# Pairing a minibinder with the strand and helices of a bacterial oxidoreductase

This site poses a mixed chemical problem. A strand of the target offers backbone groups that need hydrogen-bond partners, the helices beside it expose hydrophobic side chains, and charged residues lie around the rim. A binder has to accommodate all of these in a single pose.

The target is a bacterial SDR family oxidoreductase, or possibly one domain of it: MCTYVHSGPSSEENGCDSGRDYRLTKGLATELAEYGVRVNAVAPGIIETPLTAPITGNPEWNRAYAERTALGRWAHADEMAGPIVFLASDASSYLTATVIHVDAGWTAIDGRYRPPVA

The starting design, our first baseline, is a 71-residue minibinder: PPPPIHAVPLDPDHPEPPVPPEGGPFLVLVIVGRKGRPFLAIVPPPEDEEEEREIRREVRRQLRELLRRLQ

Here is the predicted structure of the unmutated complex.
Amino acid sequence: MCTYVHSGPSSEENGCDSGRDYRLTKGLATELAEYGVRVNAVAPGIIETPLTAPITGNPEWNRAYAERTALGRWAHADEMAGPIVFLASDASSYLTATVIHVDAGWTAIDGRYRPPVA
Amino acid sequence: PPPPIHAVPLDPDHPEPPVPPEGGPFLVLVIVGRKGRPFLAIVPPPEDEEEEREIRREVRRQLRELLRRLQ
């Protein structure tokens, strides 16, 4: 999991796998563009699944993870469907090499910058 | 060992991504060609540049094989 604890506003390469996700996506997109192939990505946040049920079943852990999102909650897996359908459709015909973070604001809160105070 | 990668055709009736059976974080690559059904590739986020290159190479390999069969 890209659980980002490192903060540095000028460190895109250190931006907790986010830079690597973009580099992976960009690399594939540029390599395949000559064949008329678009490559984009969805980066999910925390999703309720049977595999995460031990976390969501613990009220303290459930709340701790949810509070790291701006929306204050876990996602259901079907909430990934809309962004995927959009990226697969002609509505996104000019999009390639981009990553859509479907994470309730997790990366905006956690991965950008932590002030050097206290 | 190479990371597990799952390239599958997009099922319009079930567009939500299959959750990797091993759990953990993942990235959903949405791949759209000129013809045929779009594909999803479920990949682990790379931990370093070497792993990123390995994942990219494997995705390309799977896509090339699938495209060959469809064309």
């Amino acid at each position: 999991m890209c659980t980002y604890v490192h903060s540095g506003p000028s460190s895109e390469e250190n931006g907790c796998d986010s830079g690597r996700d973009y580099r992976l996506t960009k690399g594939l997109a540029t390599e395949l563009a000559e064949y008329g192939v678009r490559v984009n990505a969805v980066a999910p946040g925390i999703i309720e699944t049977p595999l995460t049920a031990p976390i969501t079943g613990n009220p303290e852990w459930n709340r701790a993870y949810a509070e790291r999102t701006a929306l204050g909650r876990w996602a259901h897996a079907d909430e990934m469907a809309g962004p995927i359908v959009f990226l697969a459709s002609d509505a996104s015909s000019y999009l390639t090499a981009t990553v859509i973070h479907v994470d309730a604001g997790w990366t905006a809160i956690d991965g950008r910058y932590r002030p050097p105070v206290a | 060992p190479p990371p597990p990668i799952h390239a599958v055709p997009l099922d319009p009736d079930h567009p939500e991504p299959p959750v990797p059976p091993e759990g953990g974080p993942f990235l959903v690559l949405v791949i759209v060609g000129r013809k045929g059904r779009p594909f999803l590739a479920i990949v682990p986020p790379p931990e370093d540049e070497e792993e990123e290159r390995e994942i990219r190479r494997e995705v390309r390999r799977q896509l090339r094989e699938l495209l060959r069969r469809l064309q």

Every structure and outcome here is a model's prediction of the interface, not a laboratory measurement. All mutations are in the binder, and target residues are always labeled as such.

## The paired strand and its flanking loops

The first mutant changes P to R at position 15, V to Q at 32, P to E at 46 and I to F at 55. Loop residue P15 rests on target A81 and V85, strand residue V32 pairs with target R38, P46 touches target R20, and helix residue I55 meets target L24. The mutant ranks far lower. The pose shifts, and although Q32 and E46 keep the old contacts, R15 and F55 find no steady partner. Lost hydrophobic packing is a plausible cause.

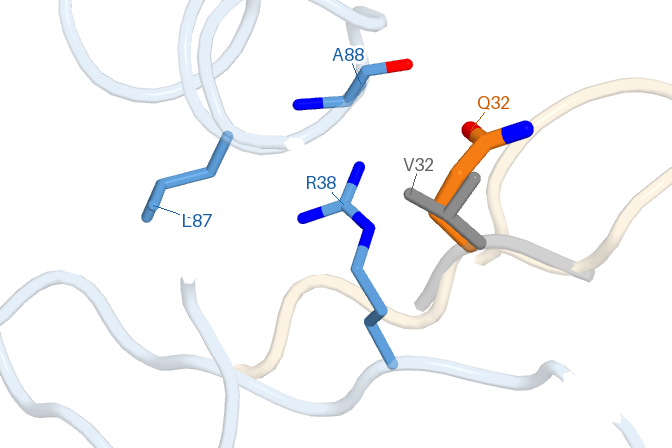
V to Q at position 32 beside target R38, L87 and A88, with the old side chain gray, the new one orange and the target blue. Each close-up shows one of several predicted models, with close polar atoms joined by dashes; the discussion ignores those that don't recur across predictions.

Next come F to Y at position 26, I to D at 31 and P to I at 45. On the strand, F26 lies against target P44 and I31 against target V39, while loop residue P45 grazes target D21. The calculation strongly disfavors this set and cannot place the binder reliably. A carboxylate facing a valine is chemically awkward, but there are no contacts to test that explanation.

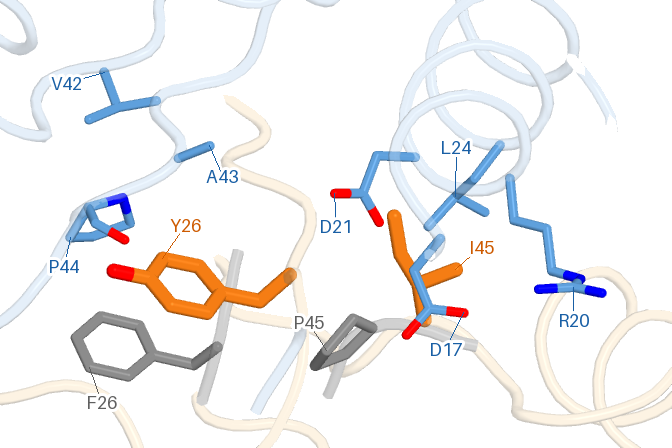
F to Y at position 26 and P to I at 45, laid onto the baseline pose near target D21 and P44.

Another mutant combines P to A at position 20, I to L at 31, V to E at 43 and R to E at 60. P20 and V43 only brush target L51 and L24, respectively. I31 covers target V39, and R60, on the helix, forms a salt bridge with target E31. Binding is predicted to weaken greatly, again with no dependable pose. Repulsion between E60 and target E31 is one possible reason.

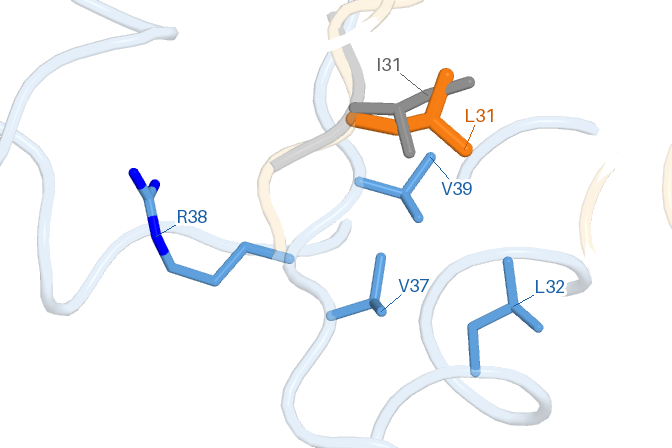
I to L at position 31 near target V37, R38 and V39.

Now consider E to D at position 22, G to K at 23, L to K at 27 and E to I at 47. The loop residues make only glancing contact, E22 and G23 with target L51 and E47 with target R20, whereas strand residue L27 sits against target D21, A41 and A43. This mutant also ranks far lower and has no trustworthy pose. Lysine may be too costly to bury beside the alanines. The starting design remains the baseline.

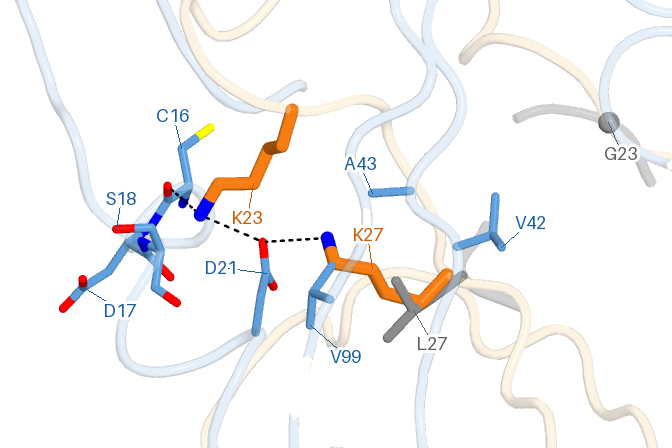
L to K at position 27 and G to K at 23, with target D21, V42 and A43.

## The helix facing target L28 and E31

The next mutations are P to V at position 15, R to P at 34 and R to I at 60. P15 contacts target A81 and V85, loop residue R34 touches target G36, and R60 bridges to target E31. The calculation favors this mutant, which becomes the baseline. V15 packs against target A81 and I84, and P34 stays on target G36. I60 gives up the salt bridge but reaches target L28 and L32 as well as E31. Better hydrophobic coverage may account for the gain, though no mutation is tested alone.

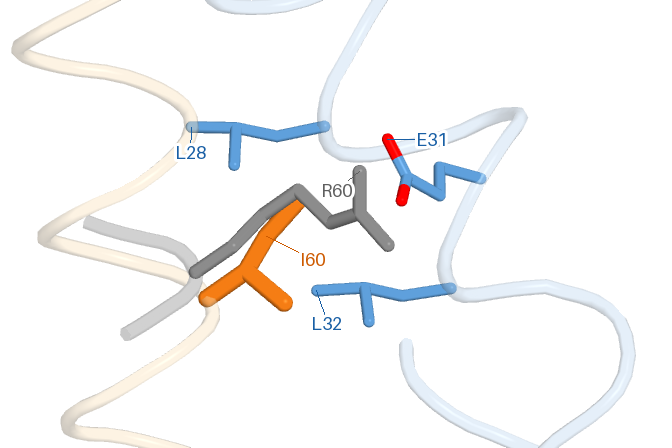
R to I at position 60 with target L28, E31 and L32.

On this baseline come L to E at position 27, E to T at 49 and R to Y at 56. L27 occupies its spot by target A41 and A43, while on the helix E49 bridges to target R23 and R56 lies across target G27 and L28. The result ranks far lower. E27 trades its old partners for target Y22 and T25, T49 loses the bridge, and Y56 adds hydrogen bonds to target G27 and E31. Those bonds apparently cannot offset the losses.

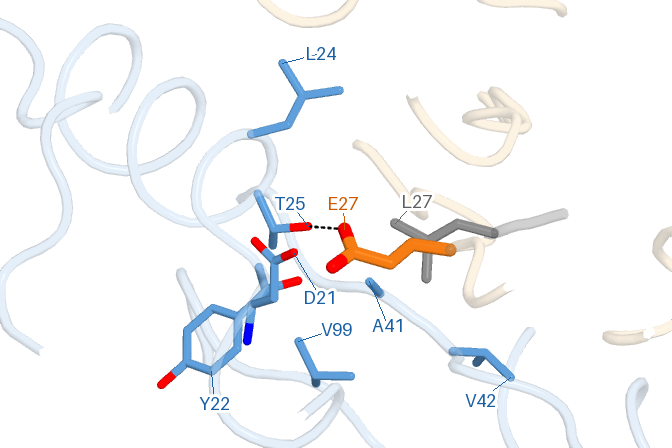
L to E at position 27 among target D21, Y22, T25 and A41.

A further mutant carries L to V at position 29, P to Q at 45 and R to E at 56. Strand residue L29 and helix residue R56 both touch target L28, and P45 skims target D21. Predicted binding weakens. V29 makes only marginal contact, as does Q45, while E56 still packs against the target helix. Valine may be too short, and E56 brings a negative charge near target E31.

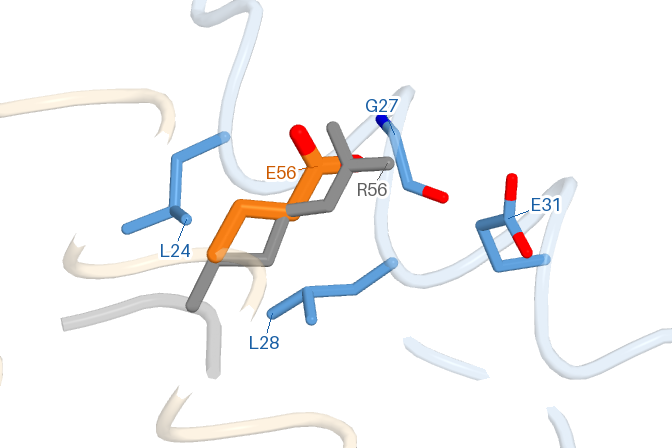
R to E at position 56 with target L24, G27, L28 and E31.

L to V at position 29 appears again, with P to S at 18, E to L at 52 and L to Y at 67. L29 meets target L28, and loop residue P18 covers target M80 and I84. On the helix, E52 rests on target R23 and L24, and L67 scarcely reaches target V37. The calculation disfavors the combination. L52 and Y67 change little, but V29 loosens, S18 disengages, and binder V30 and L40 leave target I84. Uncovering that hydrophobic surface is a likely cost.

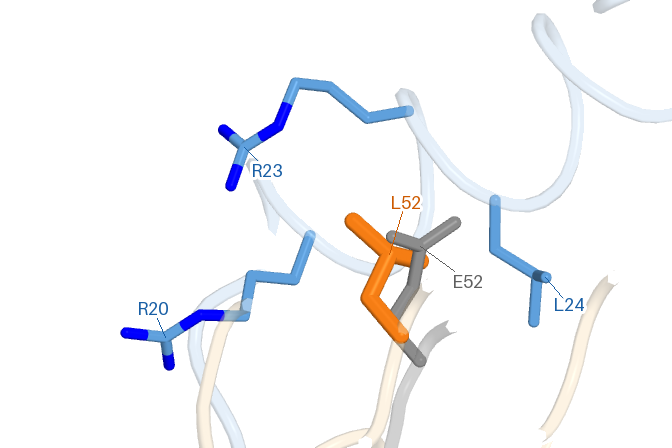
E to L at position 52 beside target R20, R23 and L24.

The following mutant has E to Y at position 47, I to P at 55, I to F at 60 and R to H at 64. I55 packs against target L24, and I60 against target L28, E31 and L32. E47 lightly touches target R20, as R64 does target E31 and Y35. The mutant ranks far below the baseline. H64 hydrogen-bonds to target E31, but Y47 and P55 lack steady partners, and F60 leaves target L28 and L32 for L24. Proline may also distort the helix.

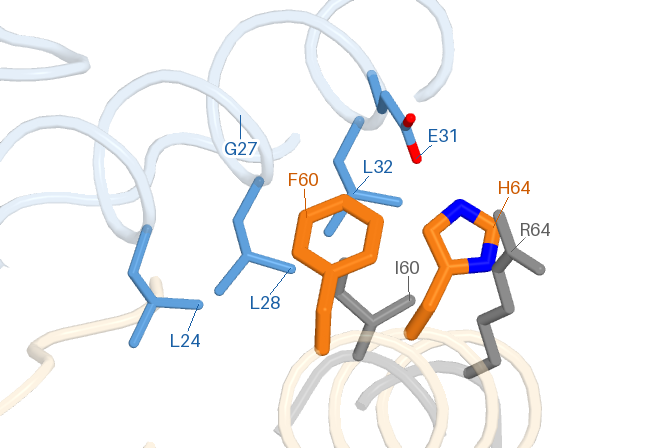
I to F at position 60 and R to H at 64 near target L24, L28 and E31, with the old binder laid onto the new pose.

Next are A to I at position 7, P to T at 38, P to D at 45 and I to K at 60. A7 has no steady partner, P38 rests on target A88, P45 grazes target D21, and I60 spans target L28, E31 and L32. These mutations are predicted to strengthen binding and are carried forward. I7 stays clear of the target, and T38 stays on target A88. D45 forms a salt bridge with target R20, while K60 bridges to target E31 and still touches L28. Lysine seems to combine useful features of arginine and isoleucine here, although D45 could equally explain the gain.

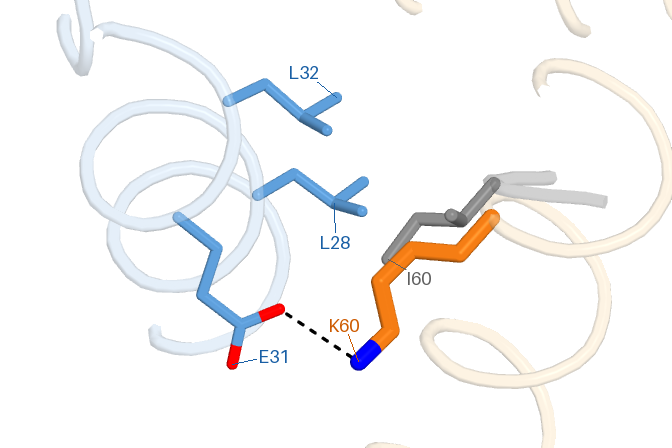
I to K at position 60 with target L28, E31 and L32.

## The loops and the charged rim

Now the mutations are I to F at position 7, P to I at 9 and E to D at 22. Neither I7 nor P9, both on the binder's first strand, contacts the target steadily, and E22 just brushes target L51. The ranking is essentially unchanged, so the baseline stays. None of the new side chains engages the target, which fits their peripheral locations.

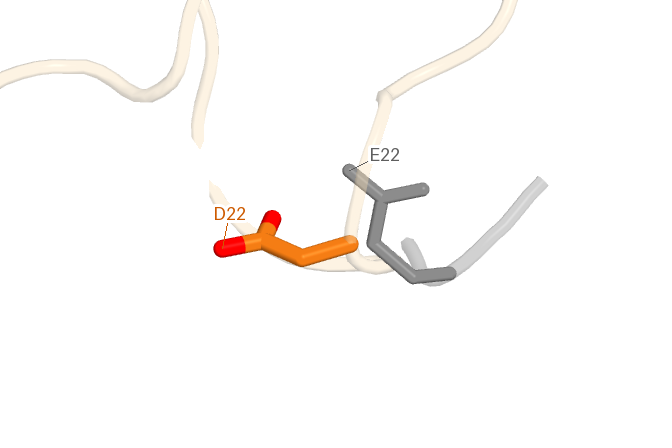
E to D at position 22, with the old binder laid onto the new pose and no target residue close enough to draw.

Another mutant brings V to L at position 19, E to P at 22, L to R at 27 and P to V at 46. Loop residue V19 packs against target T49, and L27 against target Y22 and A43, while E22 and P46 skim target L51 and R20, respectively. It ranks lower. L19 loosens, P22 and V46 lack steady partners, and R27 abandons the leucine's contacts for target D21. Mutants with K, E and R at 27 have all been disfavored, suggesting a preference for a nonpolar side chain.

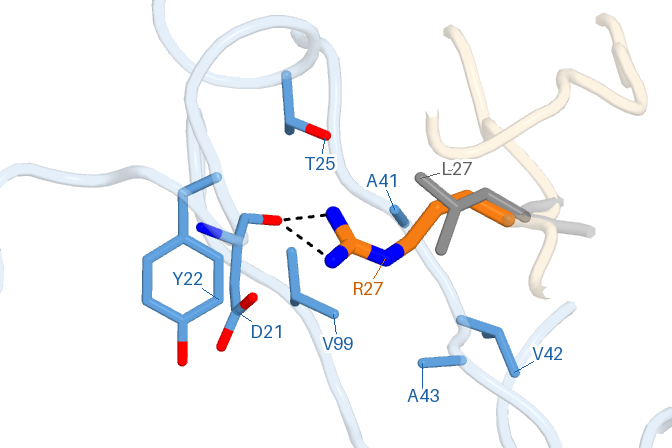
L to R at position 27 with target D21, Y22 and A43.

Then come V to I at position 15, E to D at 52 and R to S at 56. V15 touches target A81 and I84, and E52 touches target R23 and L24. R56 stretches over target L24, G27 and L28 and bridges to E31. Binding is predicted to weaken. I15 adds target V85 and D52 adds a hydrogen bond to the backbone of target L24, but S56 hardly reaches the target helix. Losing arginine's length and charge is the likeliest explanation.

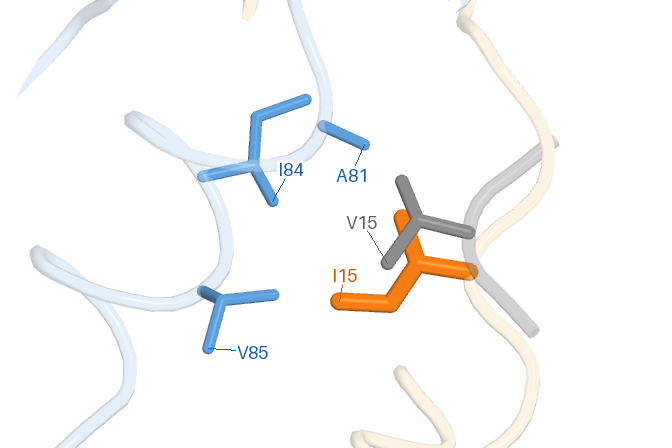
V to I at position 15 against target A81, I84 and V85.

The next set is P to L at position 9, P to I at 12 and E to D at 49. P9 has no steady partner, and in this baseline P12 and E49 only graze target V85 and R23, respectively. The mutant ranks higher and becomes the baseline. L9 remains off the target, but I12 packs against target V85 and D49 bridges to target R23. Binder F26 also gains target A118, and binder E47 bridges to target R114. Added packing and charge pairing may both contribute.

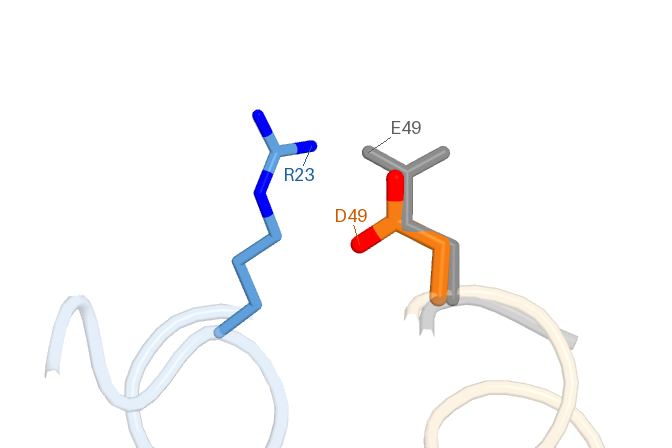
E to D at position 49 beside target R23.

A further mutant makes E to G at position 22, D to T at 45 and D to E at 49. E22 brushes target L51, D45 bridges to target R20 and R114, and D49 bridges to target R23. The calculation disfavors it. E49 keeps its bridge, but G22 and T45 have no steady partners, and binder F26 slips off target I47 and A118. Removing the carboxylate at 45 probably matters most, since it served both arginines.

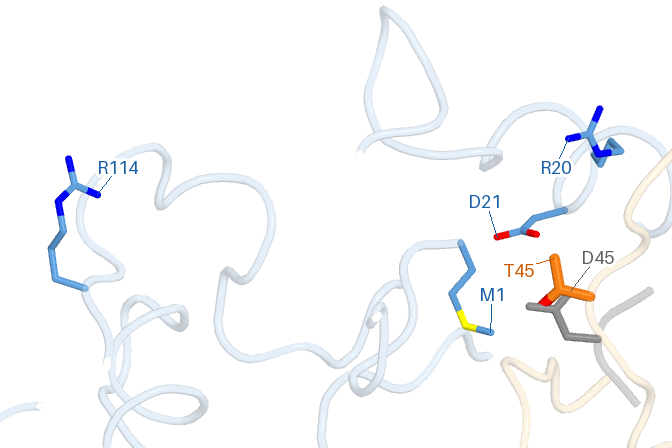
D to T at position 45 with target R20, D21 and R114.

## The sheet and the side chains around it

Next come I to P at position 12, V to P at 30, T to L at 38 and K to R at 60. I12 touches target V85, and T38 touches target A88. V30 pairs with the backbone of target N40 and packs against target I84, L87 and A88, while K60 engages target L28 and E31. This mutant ranks lower. L38 holds its place, but P12 loosens, P30 loses target A88, and R60 keeps its bridge without touching target L28. P30 still hydrogen-bonds to target N40, so thinner packing may be the cause.

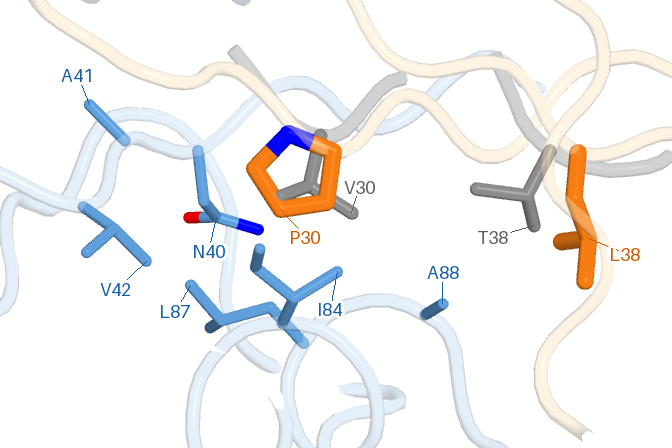
V to P at position 30 and T to L at 38 near target N40, I84, L87 and A88.

Another combination is V to A at position 19, I to F at 31, L to M at 40 and P to V at 46. V19 covers target I47 and T49, I31 meets target V39, L40 meets target I84, and the backbone of P46 hydrogen-bonds to target R114. The calculation predicts weaker binding. F31 and M40 keep their partners and V46 switches to target R20, but A19 loses contact. Alanine is probably too small to reach.

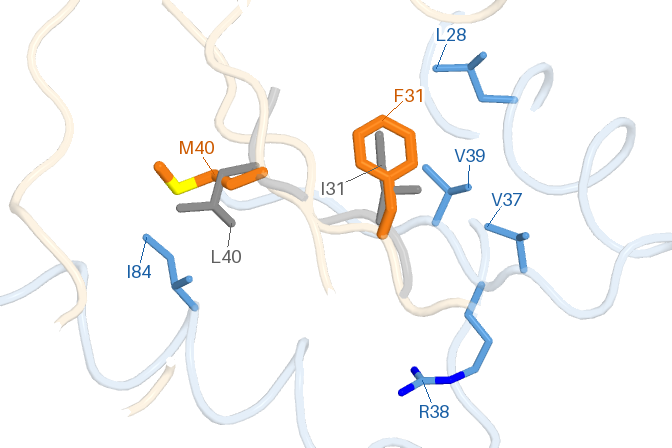
I to F at position 31 and L to M at 40 with target V39 and I84.

Now take V to R at position 8, V to E at 19 and V to P at 28. V8 has no steady partner, V19 lies on target I47 and T49, and V28 pairs with target V42 while touching target I84. The mutant is disfavored. R8 and E19 make no steady contact, and P28 keeps a backbone bond but loses target I84. Binder F26 also leaves target P44, I47 and A118. Proline cannot donate a backbone hydrogen bond and may unsettle this end of the strand.

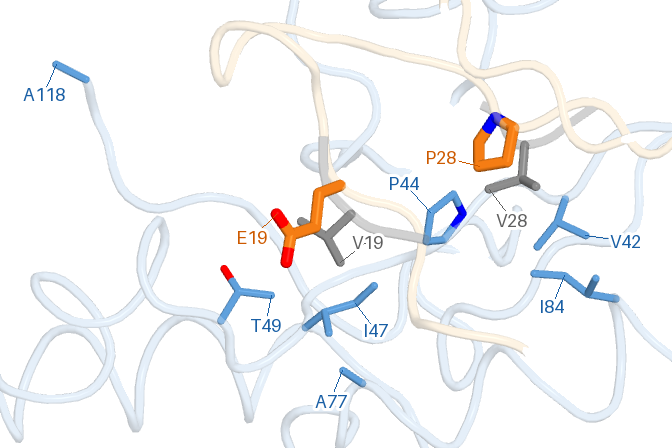
V to P at position 28 and V to E at 19 near target V42, I47, T49 and I84.

Consider also V to D at position 32, E to D at 47 and R to Y at 56. V32 pairs with target R38 and touches target A88, E47 bridges to target R114, and R56 lies along the target helix, bridging to E31. The result ranks lower. D32 gains a salt bridge with target R38 but loses A88, D47 disengages, and Y56 offers target E31 only a hydrogen bond. The new bridge seems insufficient to replace what is lost.

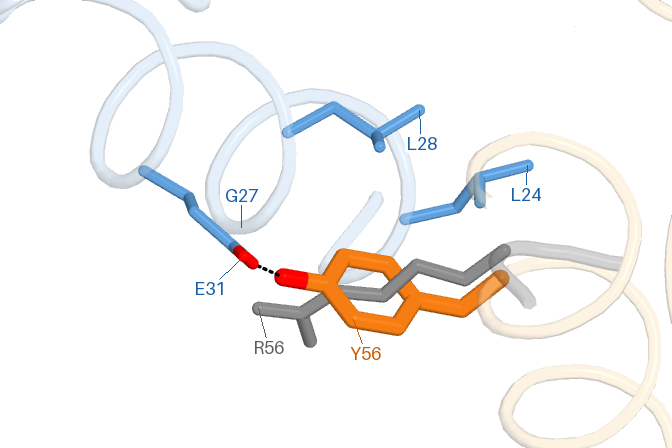
R to Y at position 56 with target L24, G27, L28 and E31.

## What this target wants

The best design is the baseline that introduced L9, I12 and D49. It ranks far higher than the start, and its interface is predicted with confidence: PPPPIHIVLLDIDHVEPPVPPEGGPFLVLVIVGPKGRTFLAIVPDPEDDEEEREIRREVKRQLRELLRRLQ

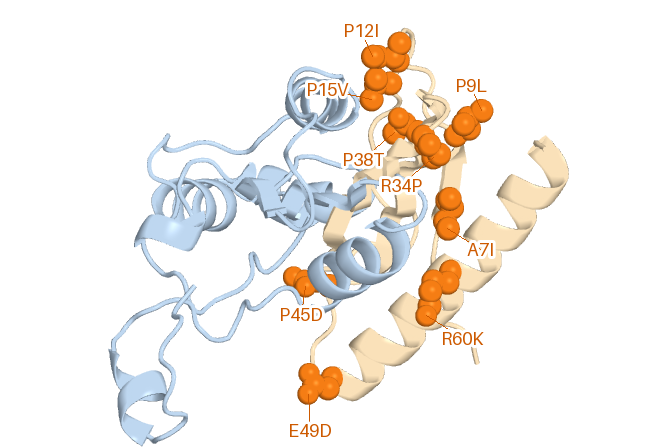
The final complex, with the target pale blue, the binder pale orange and side chains that differ from the start as orange spheres.

Because mutations came in groups, preferences at single positions are inferences. The predictions favor a binder strand whose V28, V30 and V32 pair with target V42, N40 and R38, with nonpolar F26, L27, L29 and I31 alongside. They also favor compact hydrophobic residues at binder positions 12, 15, 18 and 19, covering target V85, A81, M80, I84, I47 and T49.

At the rim, the calculation favors acidic side chains at binder positions 45, 47 and 49, facing target R20, R114 and R23. On the binder's helix, it favors aliphatic I55 against target L24, and long, positive R56 and K60, which pack against target L28 while bridging to E31.

The predictions argue against charge at binder position 27, proline at 28, 30 or 55, and replacing V19 or R56 with any of the residues tried. They also discourage accepting a new hydrogen bond or salt bridge at the price of contacts elsewhere in the interface.